# Fitting a nanobody to a GAF domain-containing protein

Let's begin with a leucine. It sits on a helix of our target, a GAF domain-containing protein from Actinomycetes, between a tyrosine and a serine, and our starting nanobody leans against it.

Here is the target: MTRPELSVARAFADLADALVDDFDLIDFLHLVAVRSQQSLGVDAVGILLADNHGGLNVVAASSEAARLLELFQLQAAEGPCLECYLSGTTVSSPDLAAEARWPRFVTHALKAGYRGVHAVPMRLHDTTIGGIDCAR

And here is the starting nanobody, our binder: EVQLQESGGGLVQAGGSLRLSCAASGSISAYYQTGWYRQAPGKQREVVAVIQSNGKTLYVDSVKGRFTISRDNAKNTVYLQMNSLKPEDTAVYYCNVRGSEDPDEGEWGKGTLVTVSS

Here is the predicted structure of the unmutated complex.
């Protein structure tokens, strides 16, 4: 995945941070997922939010396939959005066939037809509250 | 721009404990996040534990219940208490801070080596 696509996804995440106090968060995040998938031309967008225990939950996805990818990441307890949330930084893996960090996630993602993923953290003020996953 | 210096690494037997410290040259309370990462031989650097500006702490699964991150804002110091150490915890440990405006442009310490022998 190219740098401009990652930059656009990051811009949407930053905008969500600026708007969360004024809108229903879940409805807004659904819009972000659908618009990001369409605008970036990626195959899947998933949005994950942390609960009170620091665990991530899938709260929006651009498709059912995208939702299933994110649910598998959580089941495996490894993957780009989980690492993005923990580190608070962008996590990129543009070639999943060469990715060594998340072997269970990568095996599933390749089988589902995805070749690259990027995750950006989602912030509310000074706190990472979740992440946005993009897969192609 | 803050400078970070880690200390407290060393050789320890499995089951033992170490406390890492990271002294910052300036205020760490203004940063979005402070944390500890590690890099084992032949592996990529990975996040170990972070503490966010609101005090929320997050840990990688492999260290939950064994490691505790904390900070002392008055001393501009971040700590990592490492208990029940295992050989797989052997790595160079790095301290890191990140600002809220550009979290991908964090500042890093030089690292401190932790070796856990069986």

We number each chain sequentially, without an antibody numbering scheme. The structures, and every verdict on whether binding rises, falls or holds, are computed rather than measured.

That leucine is the target's L86, and the site extends from its helix to a loop carrying T89 and T90 and a stretch from R123 to T128. Each round makes a replacement in the parent sequence, meaning the best binder so far.

## Around the target's D126, T127 and T89

We start with S53→V in the binder's CDR2, where the serine hydrogen-bonds to the backbone of the target's D126. This replacement likely makes a looser binder than the parent sequence, so we keep serine. Valine rests against D126, and the binder's D104 picks up packing on the target's T90. But valine has no hydroxyl, and those contacts apparently cannot repay the lost hydrogen bond.

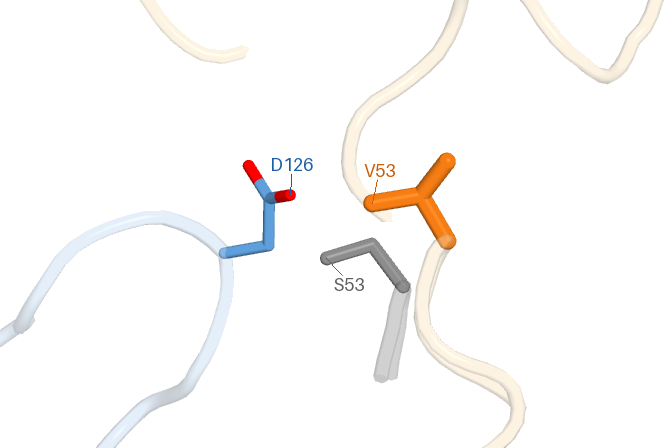
S53→V beside the target's D126, with the old side chain in gray, the new one in orange and target residues in blue. Throughout, dashed lines are the polar contacts of just the one model drawn; the discussion ignores those that don't recur across predictions.

Next is R98→H in CDR3, where the arginine lies against the target's T89. The model suggests that this leaves affinity much lower than before, and arginine stays. With histidine, the binder finds no reliable placement on the target. Perhaps a short ring cannot supply arginine's reach or dependable positive charge.

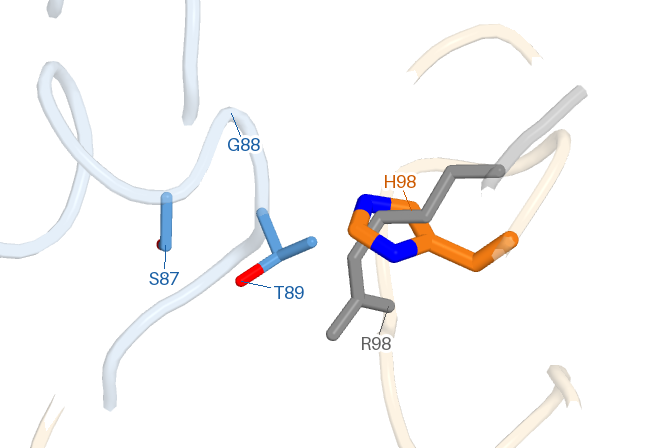
R98→H with the target's S87, G88 and T89.

Now take Y31→F in CDR1, at a tyrosine with no lasting target contact. If we apply it, binding is predicted to go up, and this variant becomes the parent sequence. Phenylalanine makes no lasting contact either. The binder's D104 gains packing on the target's T90, but it did that with S53→V too, so the contacts do not explain the result.

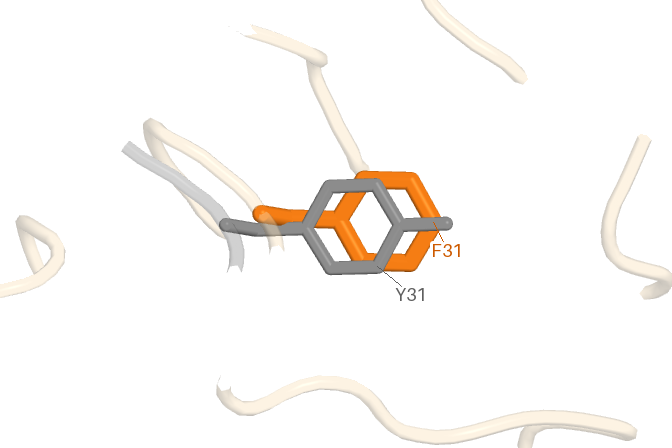
Y31→F, with no target residue near enough to be drawn.

Back in CDR2, we try N54→L, where the asparagine hydrogen-bonds to the target's T127. Versus the parent sequence, this variant is probably a far weaker binder, and we set it aside. The complex can no longer be modelled with confidence. Leucine is similar in size but nonpolar, and may suit this loop's shape or surroundings poorly.

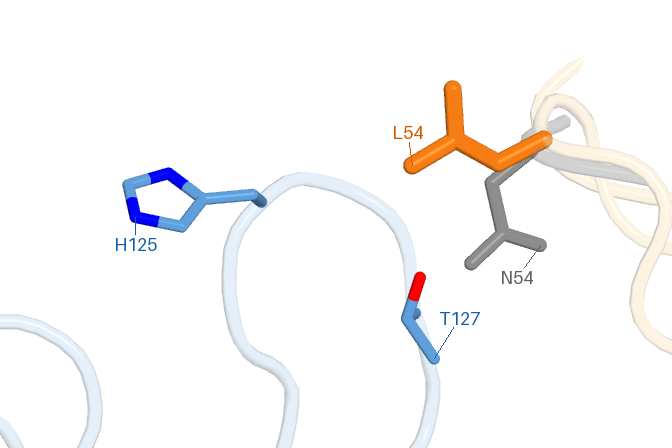
N54→L with the target's H125 and T127.

## The target's helix and the neighboring surface

This brings us to L58→G in CDR2, where the binder's leucine packs against the target's Y85 and L86. The predicted outcome is a less stable complex, so leucine remains. Glycine only grazes L86, and the binder's D104 loses its packing on the target's T90. Removing the side chain presumably leaves this hydrophobic patch poorly covered.

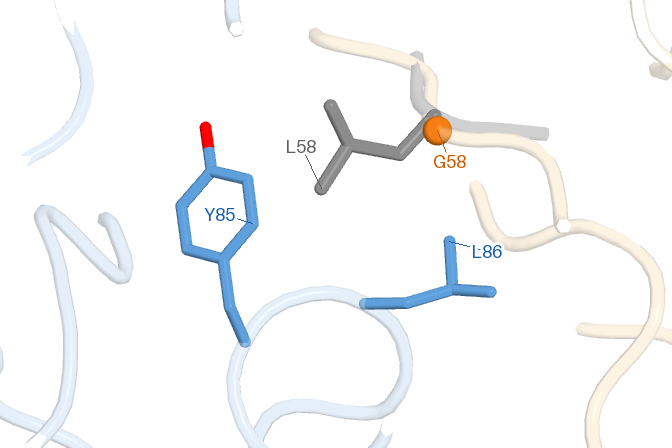
L58→G facing the target's Y85 and L86.

Consider Q52→Y, also in CDR2. The glutamine just brushes the target's D126, T127 and T128. Tyrosine here likely makes the binder much looser than the parent sequence, which we retain. No convincing bound arrangement emerges. A lightly touching residue need not have room to grow, and a rigid ring may crowd the space between the helix and these residues.

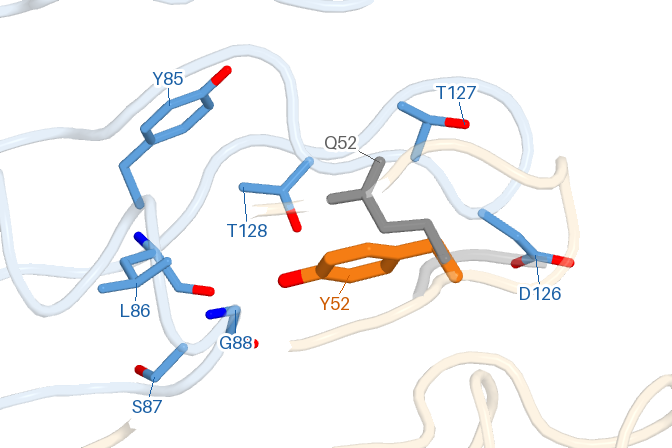
Q52→Y laid onto the earlier design's pose, with the target's Y85 to G88 and D126 to T128.

We cross to CDR3 for D104→P. The aspartate packs on the target's T90 and hydrogen-bonds to both its side chain and its backbone. The model suggests that proline leaves affinity far below where it was, so aspartate stays. The variant has no dependable docking position. Proline cannot reproduce the carboxylate's hydrogen bonds, and it restricts the backbone, so it may remove an anchor and reshape the loop at once.

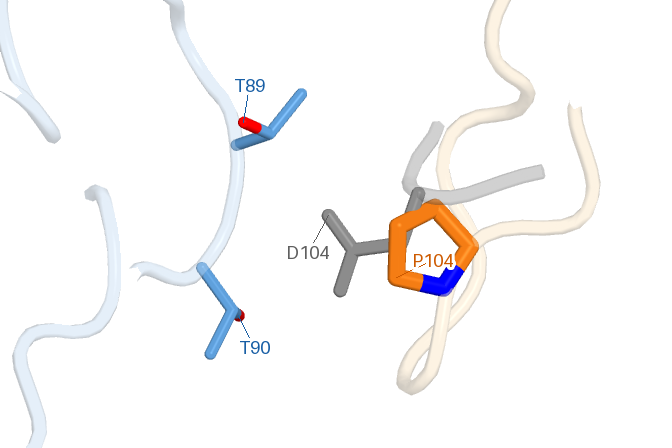
D104→P next to the target's T89 and T90.

What about L58→F, at the binder leucine covering the target's Y85 and L86? With this replacement, binding is expected to fall steeply, and we leave it behind. The model cannot settle on how the two proteins meet. Phenylalanine is hydrophobic too, so the likely difficulty is fitting its broad, flat ring against the helix.

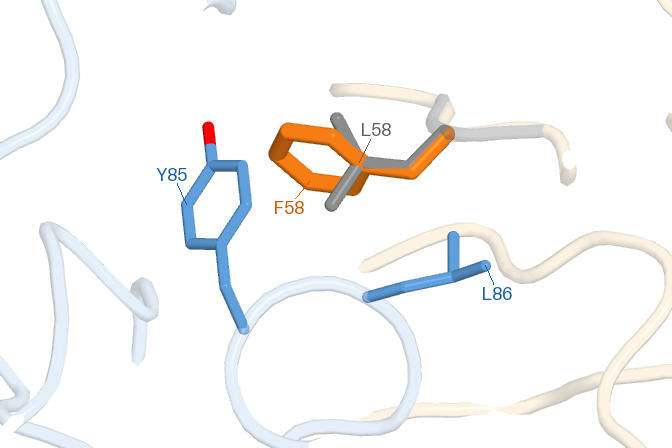
L58→F laid onto the earlier design's pose, opposite the target's Y85 and L86.

## Between the target's R123 and S87

Turn to Y32→M in CDR1. The tyrosine packs on the target's R123 and D126 and hydrogen-bonds to T128. Against the parent sequence, the methionine variant is probably the stronger binder, and we carry it forward alongside F31.

Methionine keeps the packing on R123 and D126. It gives up the bond to T128, while the binder's Q52 gains one to that residue's backbone. Elsewhere, the binder's N54 loses its bond to T127, and D104 its packing on T90. A slimmer, flexible side chain may let its neighbors settle better, though we cannot single out one contact as the cause.

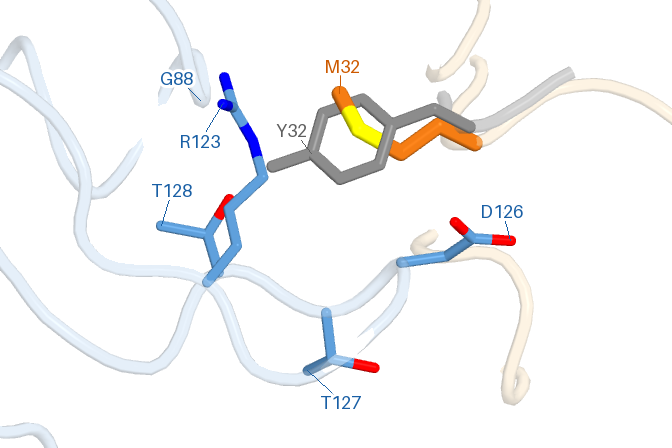
Y32→M among the target's G88, R123, D126, T127 and T128.

Now Q52→R, replacing the binder glutamine that has just reached the backbone of the target's T128. The computed effect is to destabilize the complex, so glutamine stays. Arginine bonds instead to the backbone of the target's Y85 and L86, and the binder's D104 forms a salt bridge with the target's R10. New polar contacts are evidently no guarantee. Taken with tyrosine, this suggests that larger side chains fit position 52 less well.

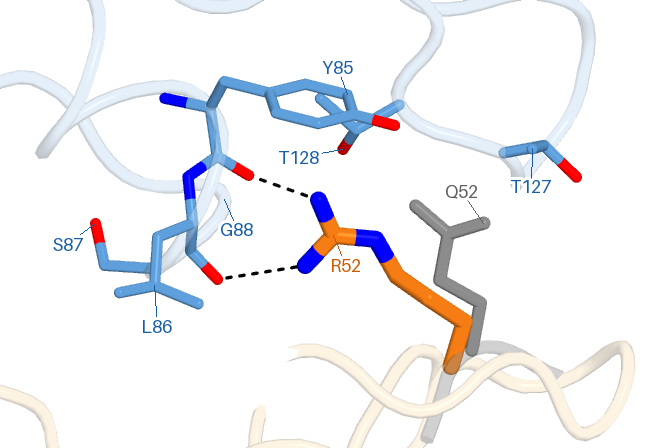
Q52→R with the target's Y85 to G88, T127 and T128.

Next comes Q33→N in CDR1, where the glutamine hydrogen-bonds to the backbone of the target's S87. This likely gives a tighter binder, and it joins the parent sequence.

Asparagine makes the same bond with a side chain one carbon shorter. The binder's S100 now packs on and hydrogen-bonds to the target's D126, which M32 stops packing against, and the framework's D61 meets the target's A77. Plausibly, the shorter link seats the nanobody a little differently and brings these residues within reach.

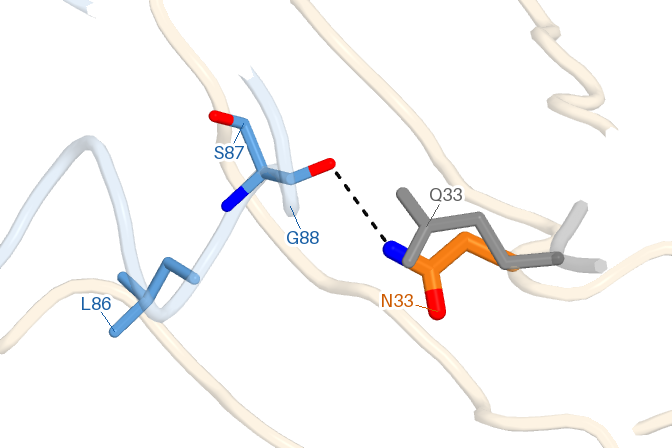
Q33→N beside the target's L86, S87 and G88.

## CDR2 and CDR1 at the helix and the R123 to T128 stretch

We try N54→L in this new setting, where the binder's asparagine only skims the target's T127. The model suggests that affinity ends up much lower than before, and asparagine is retained. Again there is no trustworthy bound structure. Since the parent sequence already lacks the T127 bond, losing it cannot be the whole story. Asparagine may support the CDR2 turn, as it often does in loops.

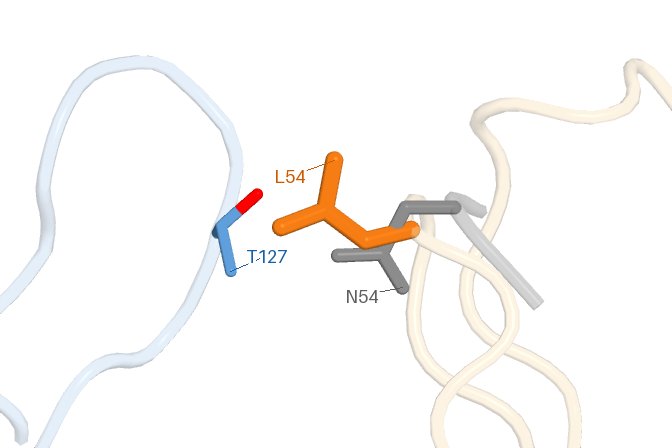
N54→L laid onto the earlier design's pose, near the target's T127.

We also revisit L58→F, with the binder's leucine still against the target's Y85 and L86. If we make this replacement, predicted binding drops sharply, so the parent sequence stands. The placement is once more uncertain. The changes in CDR1 seem not to have made room for a ring here.

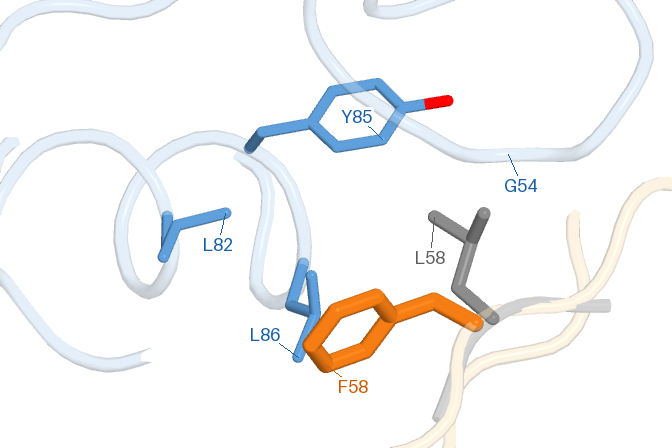
L58→F laid onto the earlier design's pose, with the target's G54, L82, Y85 and L86.

Then there is M32→V in CDR1, where methionine rests on the target's R123. Compared with the parent sequence, this is probably the weaker binder, and we keep methionine. Valine packs on D126 instead, and the binder's S100 loses its hydrogen bond to that aspartate. Tyrosine and methionine both reach R123, whereas valine seems too short and may disturb S100.

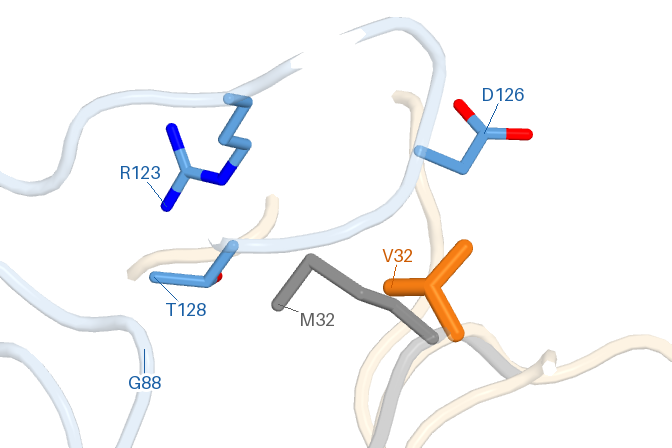
M32→V with the target's G88, R123, D126 and T128.

Take L58→V, which shortens the binder side chain lying on the target's Y85 and L86. The modelled outcome is a destabilized complex, so leucine stays. Valine still packs on both residues, and the contacts alone show no reason for the loss. With glycine and phenylalanine in mind, we can infer that this patch is particular about size and shape.

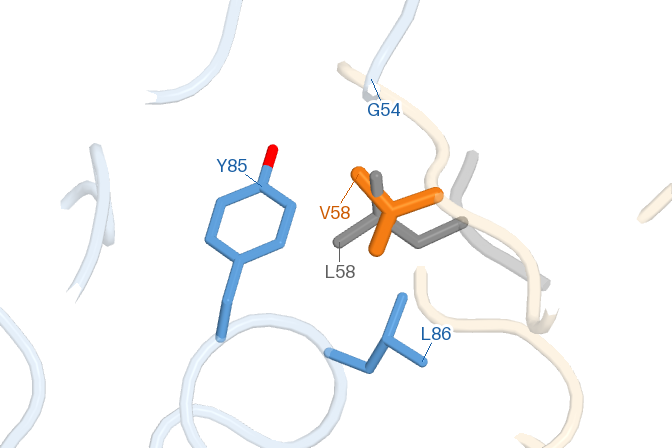
L58→V facing the target's G54, Y85 and L86.

## What this target wants

Our best design carries Y31→F + Y32→M + Q33→N, all in CDR1. It is predicted to bind far better than the starting nanobody, with a confidently modelled interface.

Here is its sequence: EVQLQESGGGLVQAGGSLRLSCAASGSISAFMNTGWYRQAPGKQREVVAVIQSNGKTLYVDSVKGRFTISRDNAKNTVYLQMNSLKPEDTAVYYCNVRGSEDPDEGEWGKGTLVTVSS

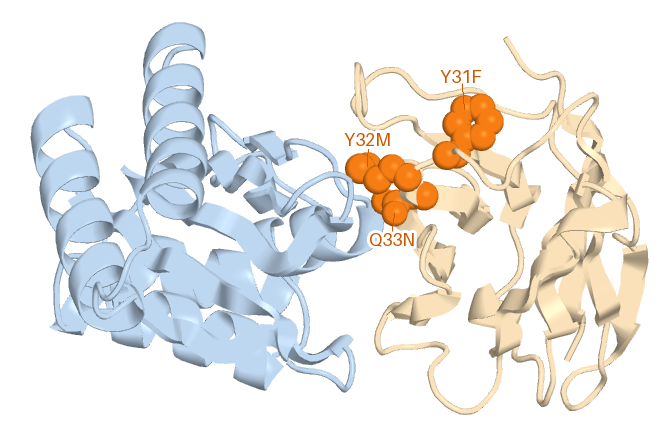
The whole final complex, with the target in pale blue, the binder in pale orange and the side chains that differ from the start as orange spheres.

At the target's helix, the predictions favor leucine at binder position 58 over Y85 and L86, and a short amide at 33 for the backbone of S87. The binder's Y37, V47 and V60 add packing here, and K56 bonds to Y85, although no round tests them.

Along R123 to T128, they favor a long, flexible methionine at 32, glutamine at 52 for the T128 backbone, and small polar residues at 53 and 54. At T89 and T90, they favor keeping the binder's R98 and hydrogen-bonding D104. Phenylalanine is preferred to tyrosine at 31, for reasons the contacts leave open.

The predictions argue against aromatic rings at 52 and 58, arginine at 52, shrinking 58 or the methionine at 32, hydrophobic replacements at 53 and 54, histidine at 98 and proline at 104. What they favor is a close fit, with each side chain just long enough to reach its partner.